Engineer: The target is an SCP2 domain-containing protein from Thermodesulfobacteriota, possibly just one domain of it.

Target sequence: MKDILHTNFINETHVQNIAKKWLDSMGPEGAEGFLLLLLKLMDVVFTLNIWSFRDNIKGFNGRYVFHSKDDSIIASASFKNGKMKVYDRIIDKPNVTITFRDDKALTNYLLSPKPDILGSILRQDVTVNGNLCYLYKFAYMAKRLQLLATGQI

Starting minibinder: DEEEELEEAIAKPLRRNFNKKRDLIELKRFVDFLFEIYEEIENPSPEAKIFVRALFRAVKKILKE

The predicted pose of the binder on its target:
């Protein structure tokens, strides 16, 4: 039992190192690809209700735009009636638009072991327009996906 | 058998989301990175192991097409 707890701490650090290696191998334009990959993987898990992924998020509807200031990174996602869809474009009428200062702001946030939405906003790494509650809901889903996919829960 | 059933179920949303060869190659690299993580976990959840193995098999199968 105690070895499991020790393993979890080691794995968190190792996951960060592996993810950094992955990001470095993608090059400067890899941040958009990484974001889209994560959203698309979430769609797979959401569509199949793997790990009861939809059951904990009942009746959730939301429209999300994620982009960088220079639009070198663009991704959108919609959740409606138990269905998710990922777009590589800006969609209209978003409930929340998340603007990353640049690709480093995006990757630093996504790879952080303890993502700090408020800290990112205060540092001006991220600007949020719209309903912040939708961002926290998305962050919950993203964290749950990370933990389930890495076998930590 | 459970893993095989999940592999088949994954294929449809996988093809929908990763419909270009480049996207599938990037996904395969990500799945390889997940396997590295799993080798570092002493007792990963059984559901996570089944999912990642099923995902790996689905990606490999689609790439061979």

Analyst: Every structure and binding effect discussed here is predicted by computation, not measured.

Engineer: What does R29G+I41V do, in the binder's second helix and the following loop?

Analyst: The modelled interaction is essentially unchanged, so the starting design remains the incumbent. Arg29 lies against target Trp22 and hydrogen-bonds to Ser25, whereas glycine only grazes Trp22. Ile41 brushes target Asn11 and Thr150, while valine settles against Ile10. Losses and gains may cancel.

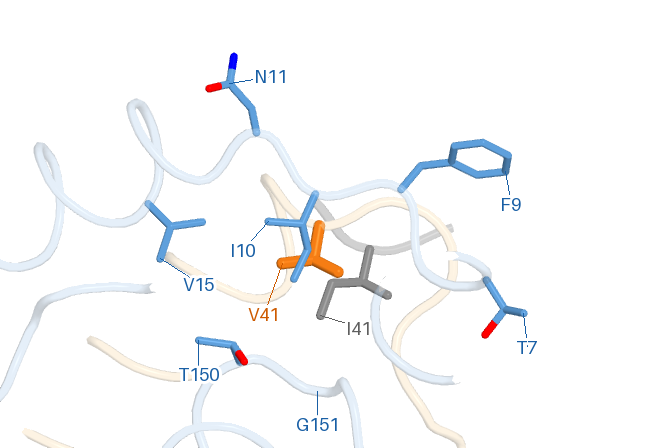
I41V near target Ile10, Asn11 and Thr150, with the old side chain gray, the new one orange and target residues blue. These views use one predicted model apiece and draw its polar contacts as dashes; only those that persist from model to model count as bonds in the text.

Engineer: And F30D+E40R, both in the second helix?

Analyst: The predicted effect is strongly negative, with no reliable placement of the binder. In the incumbent, Phe30 rests on target Trp22, Leu37 and Leu41, and Glu40 on His14. Burying aspartate in that greasy patch is probably costly, though the charge reversal at 40 could contribute.

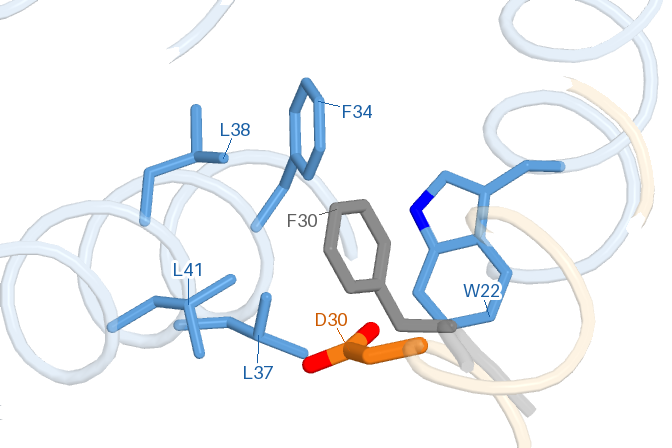
F30D overlaid on the incumbent's pose, near target Trp22, Leu37 and Leu41.

Engineer: What about F33L in the same helix?

Analyst: The modelled interaction gets weaker. Phe33 covers target Ile18 and Ala19, while leucine meets Lys21 and Trp22 instead. The binder shifts, and its Phe30 loses target Trp22. The smaller side chain seems to sit less well in this arrangement.

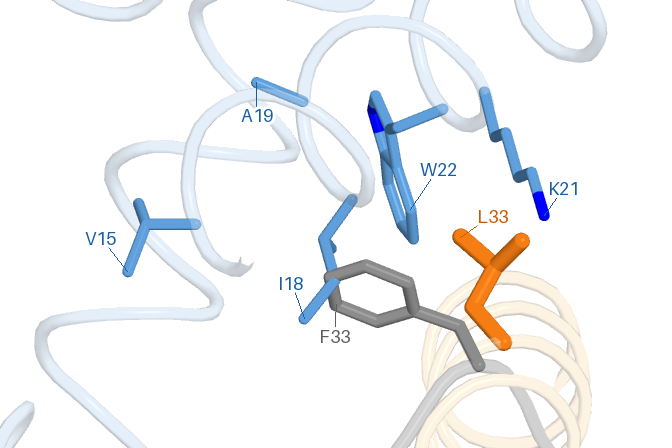
F33L among target Ile18, Ala19, Lys21 and Trp22.

Engineer: How does P44A fare, in the loop before the third helix?

Analyst: Its predicted effect is negative. Pro44 only skims target Gly151, and alanine does reach Thr150, but binder Ser45 loses its backbone hydrogen bond to Gly151. Proline's rigidity may hold the loop in shape.

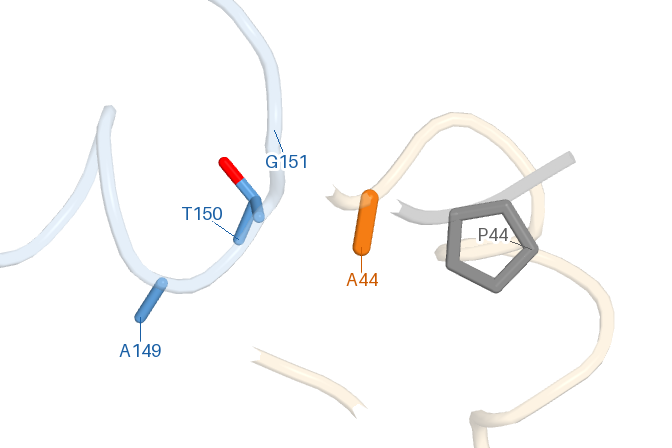
P44A beside target Ala149, Thr150 and Gly151.

Engineer: Suppose F33L comes paired, as E26M+F33L?

Analyst: The modelled interaction gets stronger, and this candidate becomes the incumbent. Glu26 hardly reaches target Trp22 and Leu37, but methionine nestles against the target's own Met26, Gly33, Phe34 and Leu37. The binder repositions, with Leu33 on target Ile18 and Trp22. Since F33L alone is unfavorable, E26M makes the difference, probably by putting a flexible nonpolar chain where a charge suits poorly.

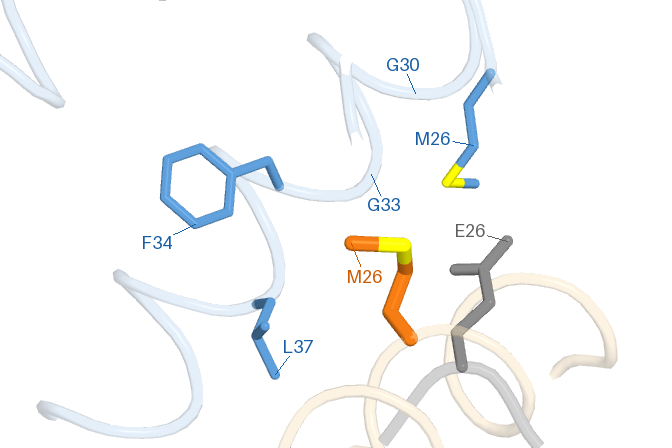
E26M with target Met26, Gly33, Phe34 and Leu37.

Engineer: From there, what does R16M+M26A give?

Analyst: A weaker modelled interaction. In the binder's first helix, Arg16 makes a salt bridge to target Asp43 and a hydrogen bond to Thr47, while methionine finds no lasting partner. Ala26 touches only target Trp22, leaving the patch around Leu37. Either loss could explain the result.

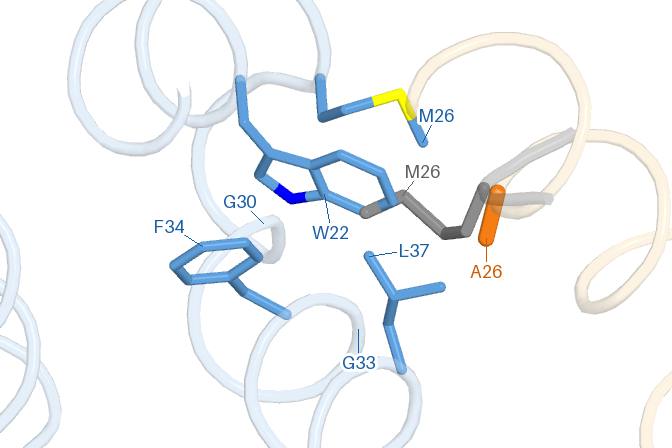
M26A near target Trp22, Met26, Phe34 and Leu37.

Engineer: What happens with F35I, in the second helix?

Analyst: The predicted effect is negative. Neither side chain keeps contact with the target, yet the binder moves and its Met26 leaves target Phe34. Direct contacts don't explain this; the binder's own packing may be disturbed.

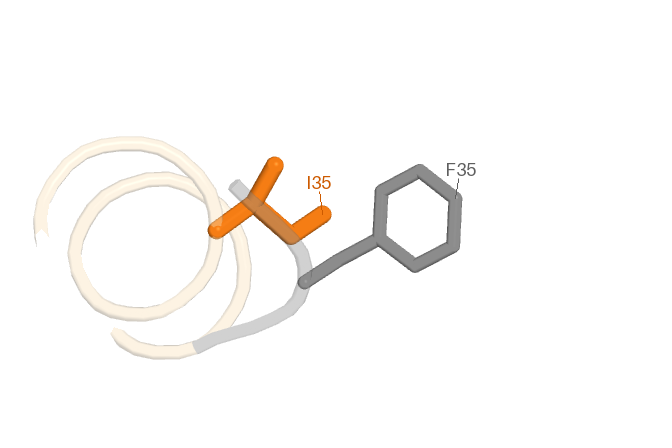
F35I, with no target residue near enough to draw.

Engineer: And D1S+L33I, at the binder's N-terminus and in the second helix?

Analyst: Here the predicted effect is positive, and both swaps carry forward. Position 1 stays clear of the target either way. Ile33 keeps leucine's contacts with target Ile18 and Trp22 and adds Lys21, while binder Arg29 gains a hydrogen bond to target Ser25. Isoleucine's branching may fit better, though neither swap is tested alone.

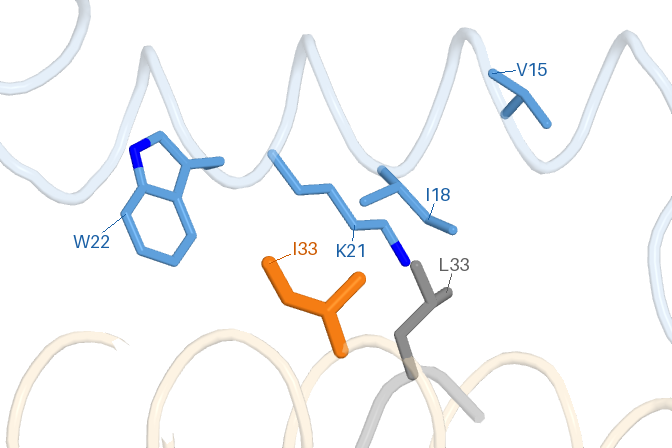
L33I against target Ile18, Lys21 and Trp22.

Engineer: Does I10L, in the first helix, change anything?

Analyst: It makes the modelled interaction weaker. Leucine presses on target Leu48, which isoleucine only brushes, but the binder shifts. Its Asn17 loses packing against target Asp43, and its Arg29 loses the Ser25 hydrogen bond. The local gain apparently costs more elsewhere.

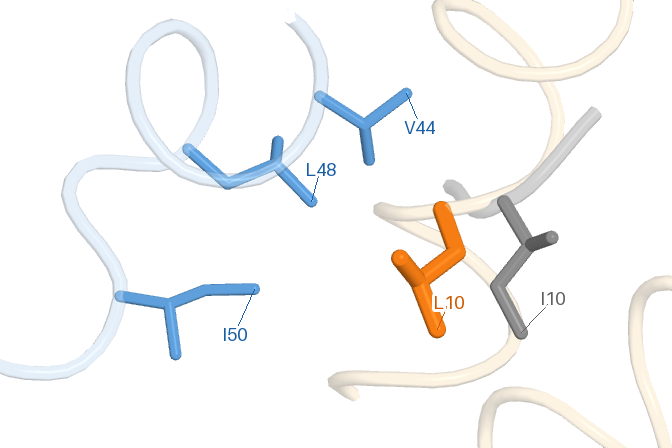
I10L near target Val44, Leu48 and Ile50.

Engineer: How about M26V+F30M, a helical turn apart?

Analyst: The modelled interaction gets much weaker, and no dependable complex emerges. The incumbent's Met26 lies on target Trp22, Leu36 and Leu37, and its Phe30 on Ile18, Leu37 and Leu41. Valine is shorter and methionine lacks a ring, so being nonpolar is probably not enough here.

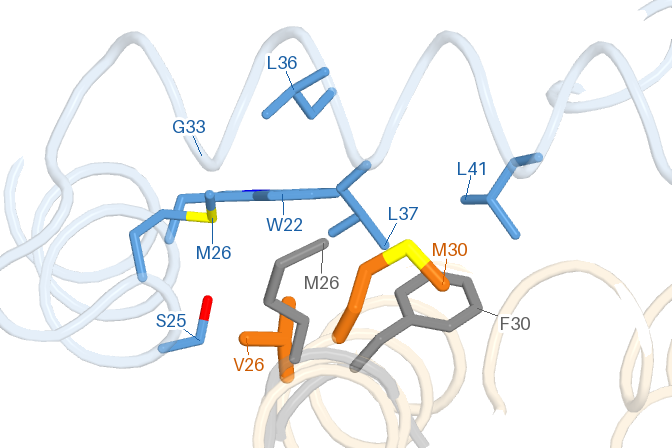
M26V+F30M near target Trp22, Leu36, Leu37 and Leu41.

Engineer: What of F18M, in the loop after the first helix?

Analyst: The predicted effect is strongly negative. Phe18 leans on target Leu37 and Lys40, while methionine holds neither steadily, and binder Phe30 also loses target Ile18. A flat, rigid ring may brace this region by covering the leucine and the lysine's hydrocarbon stem.

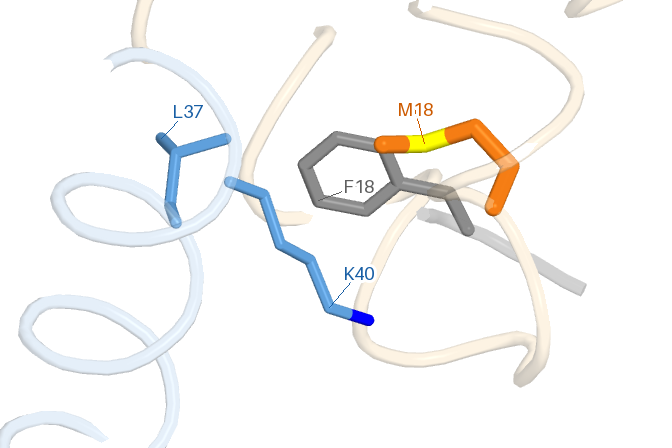
F18M beside target Leu37 and Lys40.

Engineer: And A9L+F30L, in the first and second helices?

Analyst: That gives a much weaker modelled interaction. Ala9 skims target Leu48, and leucine merely skims Leu48 and Met1. Leu30 keeps target Leu37 and Leu41 but loses Ile18. The ring's greater reach may matter, although A9L could share responsibility.

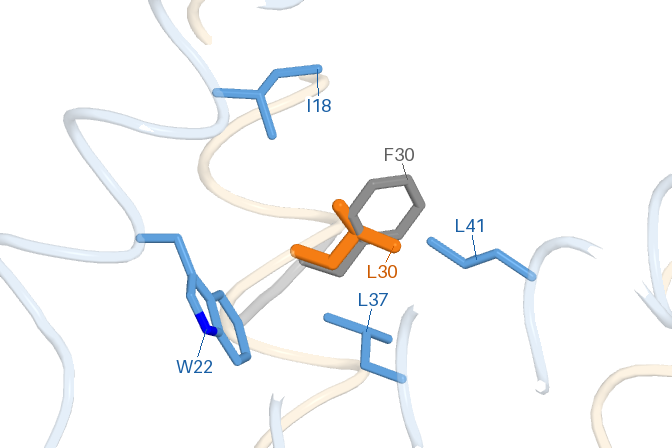
F30L with target Ile18, Trp22, Leu37 and Leu41.

Engineer: What does P13A do within the first helix?

Analyst: The modelled interaction gets stronger, making this the incumbent. Alanine sits on target Val44, Thr47 and Leu48, just as proline does. Binder Arg16 trades its hydrogen bond to target Thr47 for one to the Met84 backbone and packs against Asp43. Alanine restores a backbone NH that proline lacks, which may let the helix settle better.

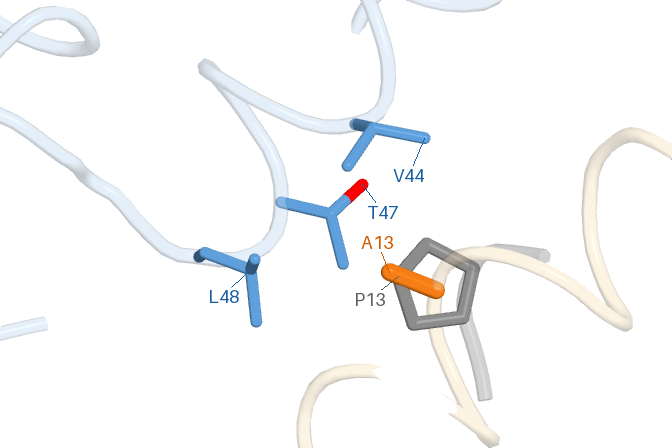
P13A facing target Val44, Thr47 and Leu48.

Engineer: Where does L14E+I37V lead, again with a swap in each of those helices?

Analyst: To a strongly negative predicted effect, with the binder's placement uncertain. Leu14 only grazes target Val44, while Ile37 rests on His14 and Ile18. Glutamate might disrupt the binder's nonpolar packing and valine might fall short, but their effects can't be separated.

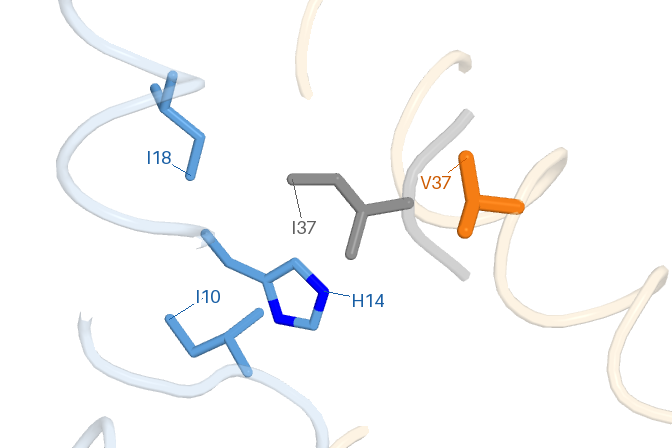
I37V superimposed on the incumbent's pose, near target Ile10, His14 and Ile18.

Engineer: How does R22F+I33V come out, in the second helix?

Analyst: The modelled interaction gets far weaker. Phe22 touches the target's Met26 but gives up arginine's salt bridge to Glu32. Val33 retains target Ile18 and loses Lys21 and Trp22, and the binder shifts. Both the charge pair and isoleucine's extra carbon plausibly matter.

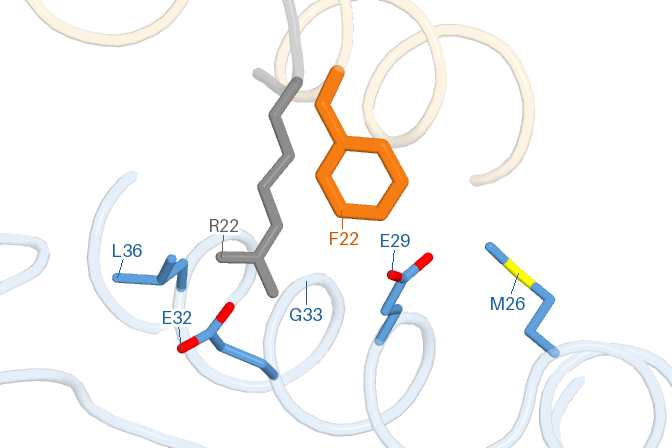
R22F near target Met26, Glu29 and Glu32.

Engineer: What about R16I+N17V, at the end of the first helix?

Analyst: The predicted effect is strongly negative, leaving no trustworthy binding geometry. The incumbent's Arg16 pairs with target Asp43 and bonds to the Met84 backbone, while Asn17 hydrogen-bonds to Asp43 and, through a backbone link, Lys40. Nonpolar side chains cannot satisfy that aspartate, which is a likely cause.

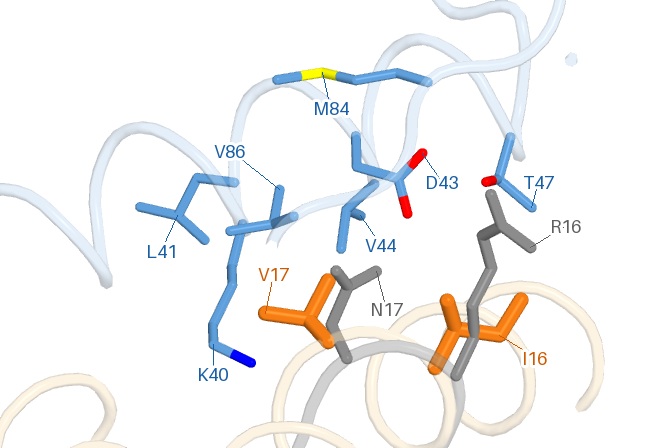
R16I+N17V laid onto the incumbent's pose, near target Lys40, Asp43 and Met84.

Engineer: And F18M combined with a second-helix swap, as F18M+R29S?

Analyst: The modelled interaction gets much weaker. This time Met18 keeps phenylalanine's contacts with target Leu37 and Lys40, but the binder shifts. Ser29 retains target Trp22 while losing arginine's contact with target Met26 and its hydrogen bond to Ser25. F18M alone is already very unfavorable, so serine's share is unclear.

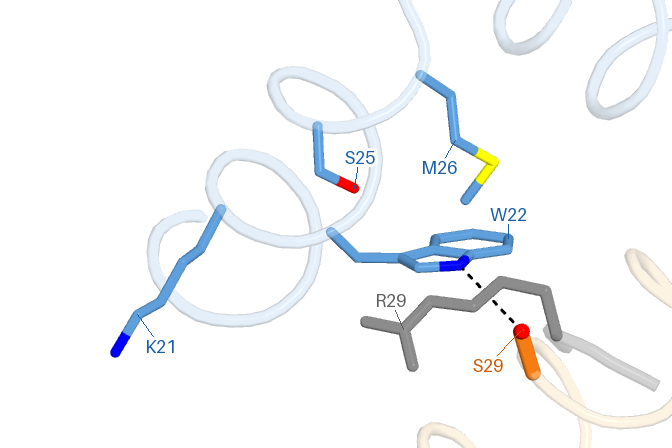
R29S near target Trp22, Ser25 and Met26.

Engineer: What does F18R do at that loop position?

Analyst: Its predicted effect is strongly negative, and the binder has no convincing placement. Arginine would put a positive charge where phenylalanine covers target Leu37 and Lys40. Repulsion could contribute, but uncharged methionine also fares badly, so losing the ring is the simpler inference.

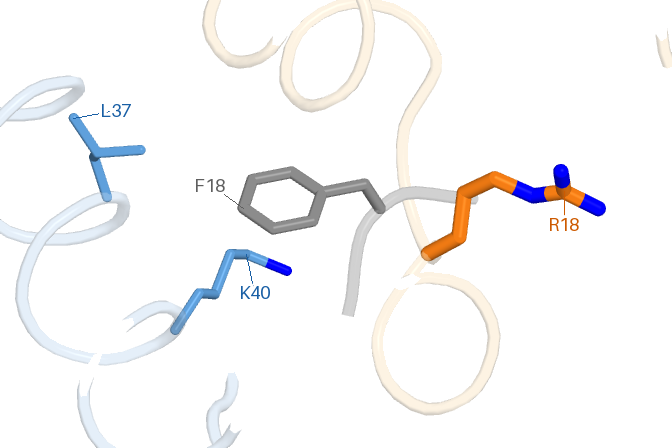
F18R overlaid on the incumbent's pose, beside target Leu37 and Lys40.

Engineer: Which design is best overall?

Analyst: The incumbent carrying D1S+P13A+E26M+F33I relative to the start. Its modelled interaction is far stronger than the starting design's, and its interface is predicted with confidence.

Final sequence: SEEEELEEAIAKALRRNFNKKRDLIMLKRFVDILFEIYEEIENPSPEAKIFVRALFRAVKKILKE

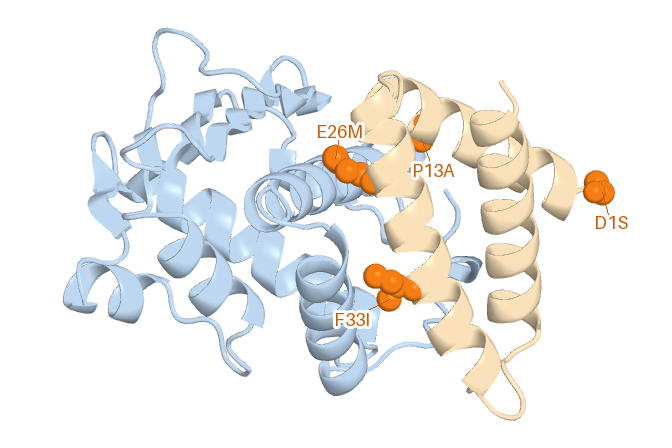
The final complex, with the target pale blue, the binder pale orange and side chains that differ from the start as orange spheres.

Engineer: So what does this target want from a binder?

Analyst: The predictions favor well-fitted nonpolar side chains over target Ile18, Trp22, Leu36, Leu37 and Leu41. On the binder, that means phenylalanine at 18 and 30, methionine at 26, and isoleucine at 33 and 37. The evidence is most direct for 18 and 26; the choices at 30, 33 and 37 rest largely on paired swaps. At 13, alanine is favored over proline against target Val44, Thr47 and Leu48.

Around that center, the predictions favor polar partners, again judging from contacts and paired swaps. Binder Arg16 and Asn17 engage target Asp43, and binder Arg22 pairs with target Glu32. The final model also links binder Lys20, Asp23 and Glu36 to target Asp88, Lys40 and Lys21, respectively.

The predictions argue against putting charges into the nonpolar patch, shortening the side chains that fill it, or stripping target Asp43 of its partners. They also favor keeping binder Ile10, Phe35 and Pro44, since swaps there weaken the modelled interaction even though those residues have little or no contact with the target when replaced.